# Fitting a minibinder to an archaeal Mut7-C RNase domain

The surface this binder covers is a mixed one, with aromatic and aliphatic side chains, polar loops and several positive charges. It belongs to a Mut7-C RNase domain-containing protein from Archaea, and the 69-residue minibinder meets it mainly with its third helix. Every structure and outcome here comes from computation, and no affinity has been measured.

The target sequence: MDMDKKPPSFVVDSMLGKLARWLRILGFDTLYFRDVEDEELLKISEEGGRYLLTRDRELYHRASPRGVLISEMGLDGQLKEVALALSLYKYDLPTRCPLCNTVLRRAERESVRGAVPEGTLEHYREYYICPGCGKIYWHGSHWGGIVRRAEEAGFNTQSLTEDDEE

The starting binder: DEELEKEFKKKENELIDRHSGLSEEELHEEFMSIMVDYLEKTGIFGKKAFDLAEIYYADFLQWIDMFMQ

In silico complex, binder last:
């Protein structure tokens, strides 16, 4: 009847903060905390049904069956590892705020006036706002690189480019 | 132009790696120097190069805020 599989959601070891932010941009619900104990990470994983991403082999074993061991040192390899481990290419998701994990909303260009530089407003047309923290985003000069790296790592990026293509 | 873009990306990445040791003004000055040089090599000069570099500086700050905090 409906799609019976929800996208995976994550809780991420403090060592993997950059990976957590990339997963949020790619639309995955991802919890990340700088100062949390392993016991709390395990509790969050179990209670929330979240995969626990870690570089720590002991924590990985304790998190079974939701542990994902991240062995690559570089971000591109780490993205590829998690995409492969959980077949993340299946999911085409709207971007989440990399800072607070809330799904971003489209914002009218004029409504962000005063919150972004005037040169930016004259140059870019599409804006997004986080309803959770109020931060404003736009697809600037780095966005193409973000999309390409995600594609090369094995993610579905259609939602990341829909507004840019028309 | 692919070579020029790769050279720019290398300089940008090097600046990102050491940005935390720079004041806001120092970061702005260094980014503007790198970006204006790149834009001039692609044929964009004068006030237009400066104005576009400021736009790209805002993009650069967004990138840092998204991933380096």
């Amino acid at each position: 009847m409906d799609m019976d599989k929800k996208p995976p959601s994550f809780v991420v070891d403090s060592m993997l903060g950059k990976l957590a932010r990339w997963l949020r941009i790619l639309g995955f619900d991802t919890l990340y905390f700088r100062d949390v104990e392993d016991e709390e990470l395990l509790k969050i994983s179990e209670e929330g049904g979240r995969y626990l991403l870690t570089r720590d082999r002991e924590l990985y074993h304790r998190a079974s069956p939701r542990g994902v061991l991240i062995s690559e040192m570089g971000l591109d390899g780490q993205l590829k590892e998690v995409a492969l481990a959980l077949s993340l290419y299946k999911y085409d998701l709207p971007t989440r705020c990399p800072l607070c994990n809330t799904v971003l909303r489209r914002a009218e260009r004029e409504s962000v006036r005063g919150a972004v530089p005037e040169g930016t407003l004259e140059h870019y047309r599409e804006y997004y706002i986080c309803p959770g923290c109020g931060k404003i985003y736009w697809h600037g000069s780095h966005w193409g690189g973000i999309v390409r790296r995600a594609e090369e790592a094995g993610f579905n990026t259609q939602s990341l480019t829909e507004d840019d293509e028309e | 132009d692919e070579e020029l873009e790769k050279e720019f990306k290398k300089k940008e990445n090097e600046l990102i790696d050491r940005h935390s040791g720079l004041s806001e003004e120092e970061l702005h000055e260094e980014f503007m120097s790198i970006m204006v040089d790149y834009l001039e090599k692609t044929g964009i000069f004068g006030k237009k190069a400066f104005d576009l570099a400021e736009i790209y500086y805002a993009d650069f700050l967004q990138w840092i805020d998204m991933f380096m905090q």

Each round makes one or more replacements in the binder and compares the result with the current lead, the best design up to that point.

## 1. How does the third helix respond to Ile55His/Gln62Leu?

The pair is predicted to be severely damaging. Ile55 lies against target Gly119, His123 and Tyr124, and histidine loses the Gly119 contact. Leu62 still rests on target Tyr137 and Trp138, but with no amide it cannot keep glutamine's hydrogen bond to the Trp138 backbone. Either loss could be responsible, and the starting design remains the lead.

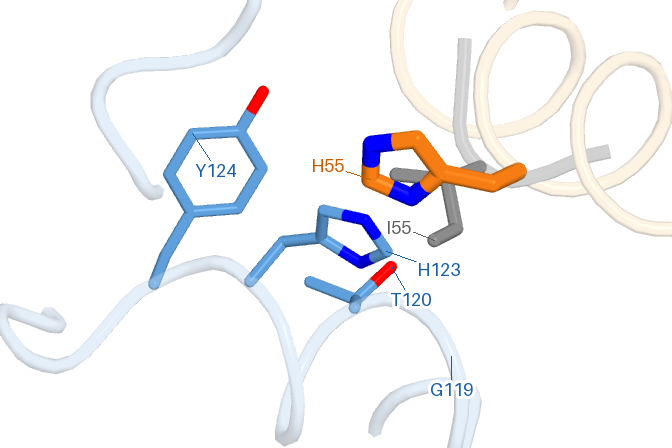
Ile55His beside target Gly119, Thr120, His123 and Tyr124, with the old side chain gray, the new one orange and target residues blue. Each close-up shows one of several predicted models, with close polar atoms joined by dashes; the description keeps to bonds found in a majority of the models.

## 2. What does Trp63Tyr/Gln69Asn do near the binder's C-terminus?

This design is predicted to bind better, and it becomes the current lead. Trp63, in the third helix, contacts target His142, while the smaller tyrosine ring meets both His142 and Ile146. The terminal residue bonds to target Arg21 through its backbone, whether it is glutamine or asparagine. The added nonpolar contact is a plausible explanation, though neither replacement is tested alone.

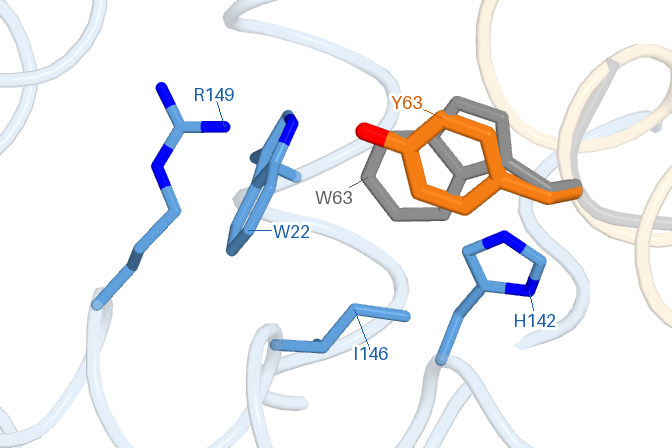
Trp63Tyr with target Trp22, His142, Ile146 and Arg149.

## 3. What happens to the end of the third helix with Asp65Trp/Phe67Val?

The combination is predicted to be neutral, so the lead is unchanged. Asp65 has a salt bridge to target Lys135 and a backbone hydrogen bond to Arg21, whereas tryptophan only grazes Leu99 and Lys135. Valine keeps Phe67's contact with target Trp22 but no longer reaches Ile25 or Ile146.

In exchange, the Val67 backbone bonds to target Arg21 and binder Met68 settles against target Lys18. These gains may offset the losses.

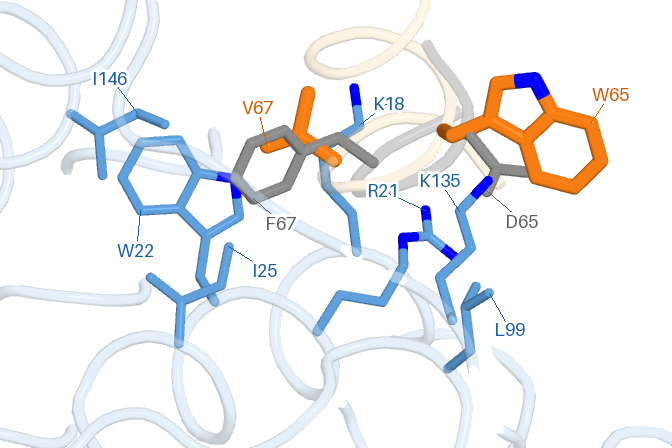
Phe67Val and Asp65Trp among target Lys18, Arg21, Trp22, Ile25, Leu99, Lys135 and Ile146.

## 4. How does Glu12Gly affect the first helix?

Glu12Gly is predicted to diminish binding and is dropped. Glutamate reaches from the first helix to hydrogen-bond with target His142, and glycine makes no lasting contact. Elsewhere, binder Ile55 gains contact with target Tyr124, and binder Asp59 sits less snugly on target Ser141. The missing hydrogen bond is the simplest explanation, although glycine also tends to destabilize helices.

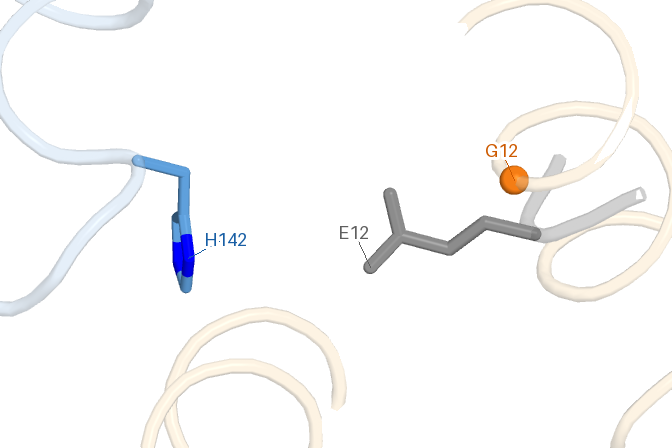
Glu12Gly and target His142.

## 5. What comes of Leu52Gln/Asp59Leu in the third helix?

The result is expected to be a far weaker binder, and the model cannot place it reliably on the target. Leu52 only brushes target His123. Asp59, however, hydrogen-bonds to target Tyr124, Trp138 and Ser141, including the Ser141 backbone, and nestles against Gly140. Leucine is similar in size but cannot accept those bonds, which makes position 59 the likelier cause. The lead stays.

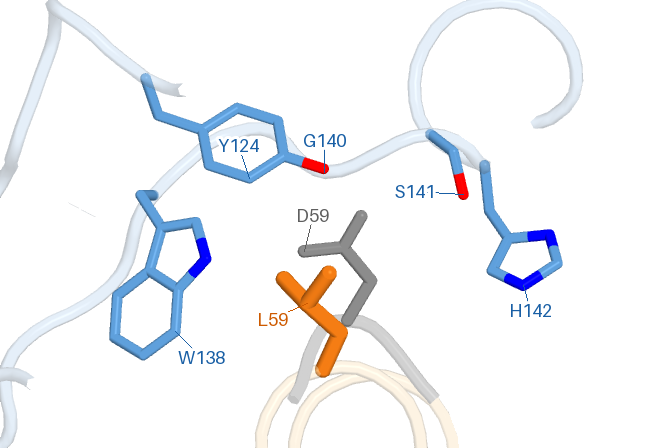
Asp59Leu with target Tyr124, Trp138, Gly140, Ser141 and His142.

## 6. What about Ile55Leu/Asp59Gln, which preserves the polarity of both positions?

This pair is predicted to be strongly deleterious and is set aside. Leu55 keeps target His123 but loses Gly119. Gln59 hydrogen-bonds to target Thr120 and Trp138, giving up aspartate's bonds to Tyr124 and Ser141, and binder Gln62 loses touch with target Tyr137. A longer, uncharged side chain seems unable to reproduce aspartate's geometry, though Leu55 may share the blame.

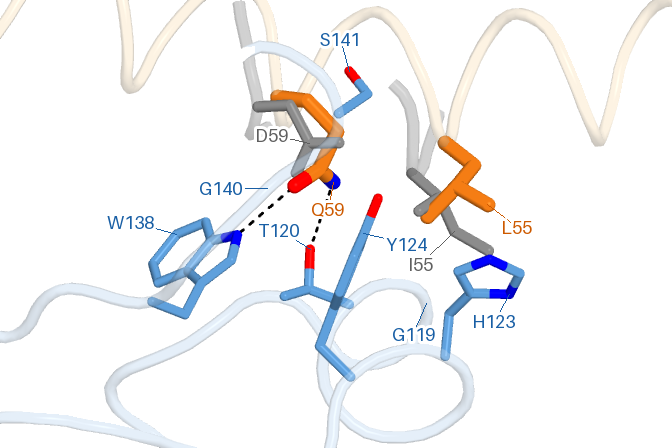
Asp59Gln and Ile55Leu with target Gly119, Thr120, His123, Tyr124, Trp138, Gly140 and Ser141.

## 7. What does Asp59Met do on its own?

It is predicted to bind far worse, and no dependable arrangement of the complex emerges. With nothing else changed, the loss can be assigned to position 59. Methionine is flexible but largely nonpolar, so it would probably leave the donors on target Tyr124, Trp138 and Ser141 without a partner. The lead keeps its aspartate.

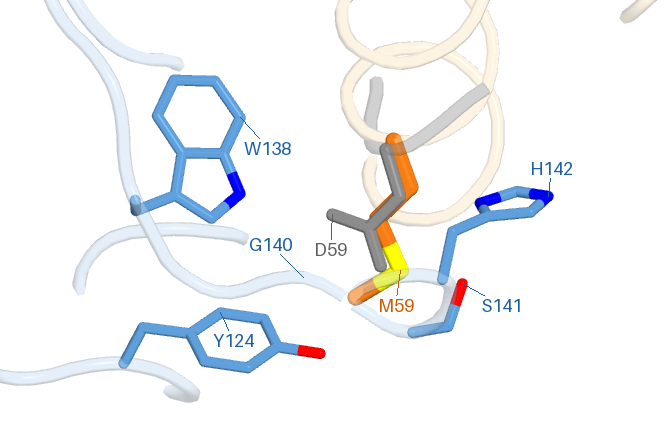
Asp59Met with target Tyr124, Trp138, Gly140, Ser141 and His142.

## 8. How does Gln62Ser/Phe67Trp fare, shrinking one side chain and enlarging another?

The two together are predicted to diminish binding, so neither is kept. Ser62 still touches target Trp138, but loses Tyr137 and the hydrogen bond to the Trp138 backbone, presumably because it is too short. Trp67, despite its larger ring, keeps only target Trp22 and lets go of Ile25 and Ile146. Since valine lost the same contacts in the neutral round 3, suspicion falls somewhat more on Ser62.

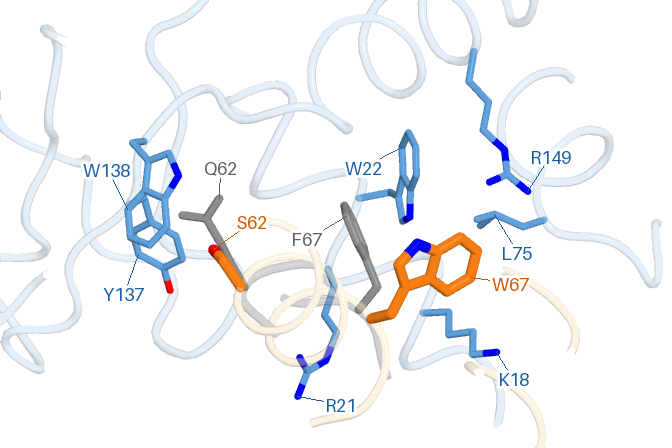
Phe67Trp and Gln62Ser with target Lys18, Arg21, Trp22, Leu75, Tyr137, Trp138 and Arg149.

## 9. What is the effect of Ala58Met/Tyr63Leu in the third helix?

These replacements are predicted to be tolerated, with no gain to displace the lead. Ala58 only skims target Pro117, Thr120 and Trp138, while the longer methionine makes firm contact with Pro117. Leu63 holds target His142 but loses Ile146, and binder Asp59 eases away from target Ser141. One nonpolar contact may be making up for another, or both may matter little.

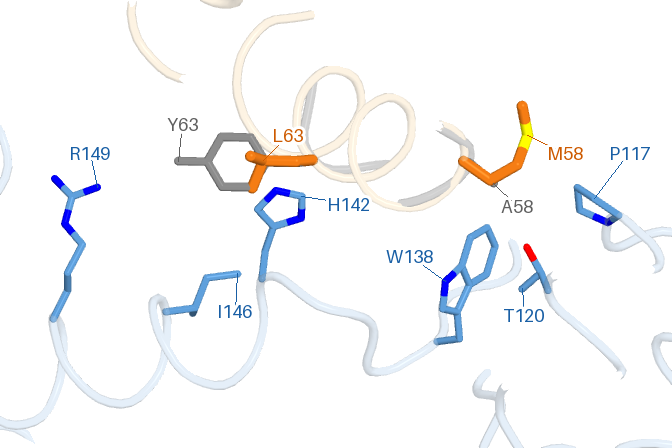
Tyr63Leu and Ala58Met with target Pro117, Thr120, Trp138, His142 and Ile146.

## 10. What if Asp59Met/Tyr63Trp pairs methionine with the original tryptophan?

A large drop in binding is predicted, and the design is discarded. Its position on the target is too uncertain to tell what becomes of Asp59's hydrogen bonds or Tyr63's contacts with target His142 and Ile146. Asp59Met alone had this effect in round 7, so it is probably sufficient here, and tryptophan provides no rescue.

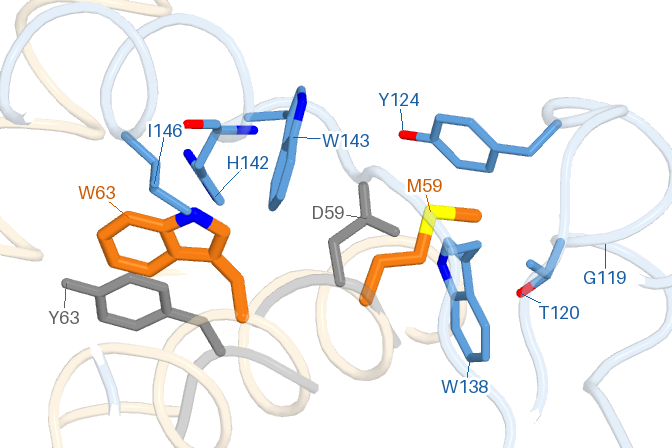
Asp59Met and Tyr63Trp with target Gly119, Thr120, Tyr124, Trp138, His142, Trp143 and Ile146.

## 11. How does Asp59Thr, a short polar option, compare?

Threonine is predicted to be highly damaging, leaving the lead in place. It keeps a hydrogen bond to target Trp138 and a contact with Gly140, but loses Tyr124 and Ser141. A hydroxyl has neither the charge nor the spread of a carboxylate. Taken with leucine, glutamine and methionine, this suggests that the site needs aspartate's particular combination of length and hydrogen-bond acceptors.

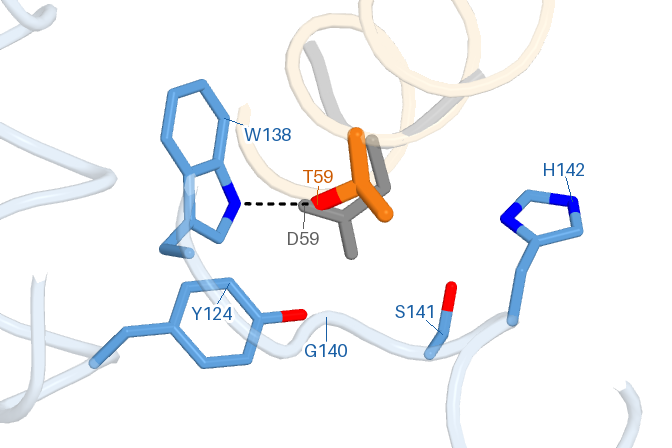
Asp59Thr with target Tyr124, Trp138, Gly140, Ser141 and His142.

## 12. What does Glu29Asp change in the second helix?

Glu29Asp is predicted to be neutral and is not carried forward. Neither side chain makes a persistent contact with the target. The replacement shortens the residue while keeping its charge, so there is apparently little for the interface to notice.

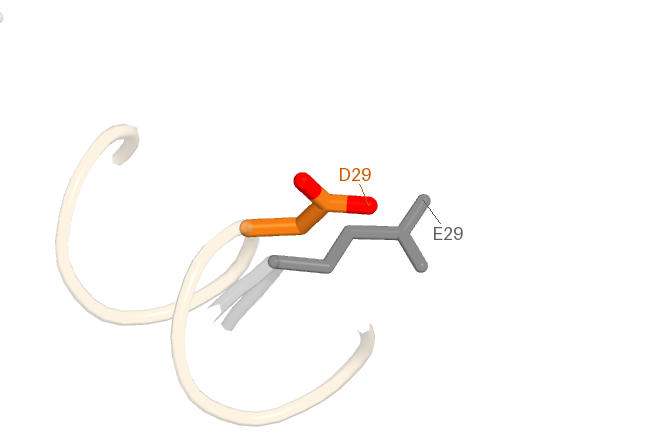
Glu29Asp, with no target residue near enough to be drawn.

## 13. What happens with Met68Tyr at the tip of the third helix?

Met68Tyr is predicted to boost binding, and this design takes over as the current lead. Methionine makes only glancing contact with target Lys18 and Arg21. Tyrosine lies firmly against Lys18, and neighboring binder Phe67 gains contact with target Arg21. Aromatic rings can sit well against the long carbon chains and positive charges of lysine and arginine, which may explain the benefit.

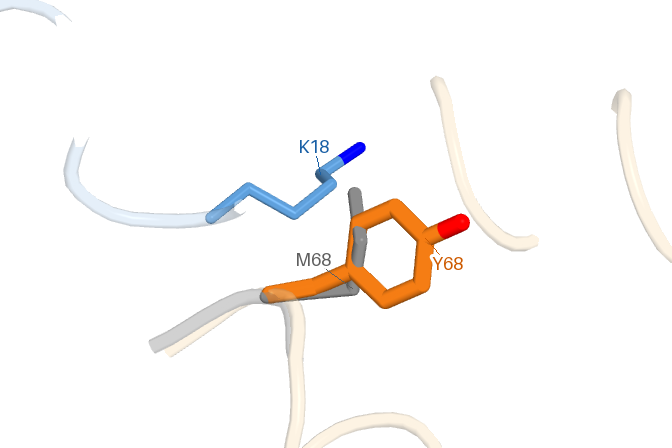
Met68Tyr and target Lys18.

## 14. How does the lead respond to Glu12Tyr/Phe67Leu?

This variant is expected to be a weaker binder and is not adopted. Like glutamate, Tyr12 touches and hydrogen-bonds to target His142, but it carries no charge. Leu67 keeps target Trp22, Ile25 and Ile146 while losing Arg21, and binder Asp59 fits less closely against target Ser141. Most contacts survive, so they explain little. The missing charge at 12 or ring at 67 could be responsible.

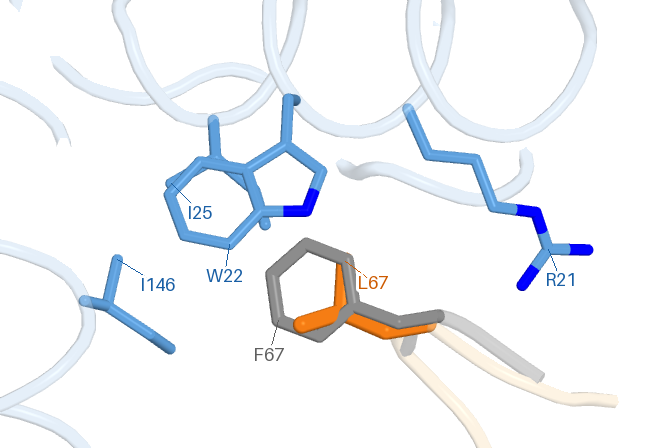
Phe67Leu with target Arg21, Trp22, Ile25 and Ile146.

## 15. What does Phe67Arg/Asn69Ser do at the C-terminal end?

The pair is predicted to be deleterious, and the lead stands. Arg67 gives up phenylalanine's contacts with target Arg21, Trp22, Ile25 and Ile146, and brings a positive charge close to target Lys18 and Arg149. Ser69 loses the backbone hydrogen bond to target Arg21 and only skirts Arg21 and Arg34. Repulsion and lost nonpolar contact are likely causes, though serine may contribute.

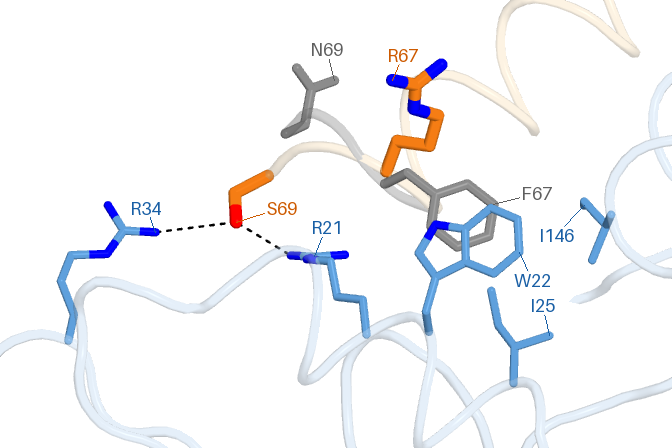
Phe67Arg and Asn69Ser with target Arg21, Trp22, Ile25, Arg34 and Ile146.

## 16. And Glu12Gln/Ala58Ser, in the first and third helices?

The design is predicted to bind worse, so both replacements are left behind. Gln12 still hydrogen-bonds to target His142 but loses glutamate's close fit and its charge. Ser58, like alanine, only brushes target Pro117, Thr120 and Trp138. Every variant lacking Glu12 has fared worse, which hints that the carboxylate matters, but serine's lower helix propensity could also play a part.

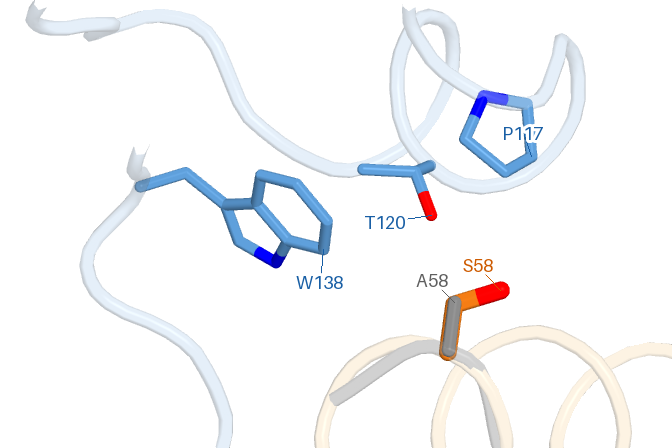
Ala58Ser with target Pro117, Thr120 and Trp138.

## What does this target want from a binder?

The best design is the lead from round 13, carrying Trp63Tyr/Met68Tyr/Gln69Asn. It is predicted to bind far better than the starting design, with a confidently modelled interface.

Its sequence: DEELEKEFKKKENELIDRHSGLSEEELHEEFMSIMVDYLEKTGIFGKKAFDLAEIYYADFLQYIDMFYN

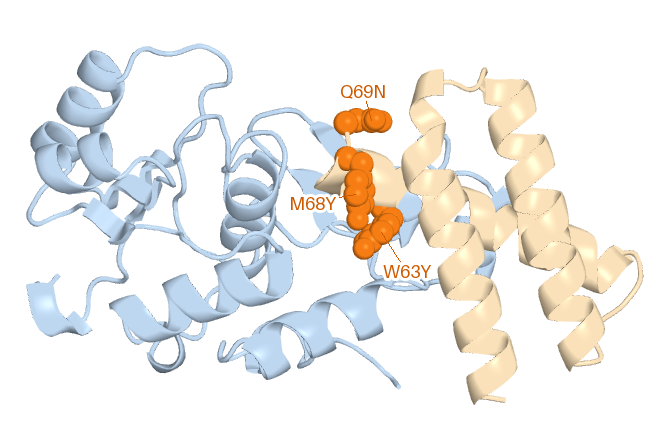
The final complex, with the target pale blue, the binder pale orange and the side chains that differ from the start as orange spheres.

Above all, the predictions favor aspartate at binder position 59, bonded to target Tyr124, Trp138 and Ser141. They also favor glutamate at 12, facing target His142. Isoleucine at 55, against target Gly119 and His123, and glutamine at 62, reaching the target's Trp138 backbone, look worth keeping, although both were changed only in pairs.

Toward the C-terminus, the favored side chains are aromatic: Tyr63 against target His142 and Ile146, Phe67 against Arg21, Trp22, Ile25 and Ile146, and Tyr68 against Lys18. Only Tyr68 has its predicted benefit isolated, and smaller nonpolar residues at 63 and 67 are tolerated in some combinations. Binder Met66 adds nonpolar contact with target Ile25, Pro98 and Tyr137 but was never varied. The backbone at 65, 66 and 69 bonds to target Arg21, while Asp65's salt bridge to target Lys135 appears negotiable.

The predictions argue against a positive charge at 67, against removing the carboxylate at 12 and, most strongly, against replacing Asp59, even with another polar residue.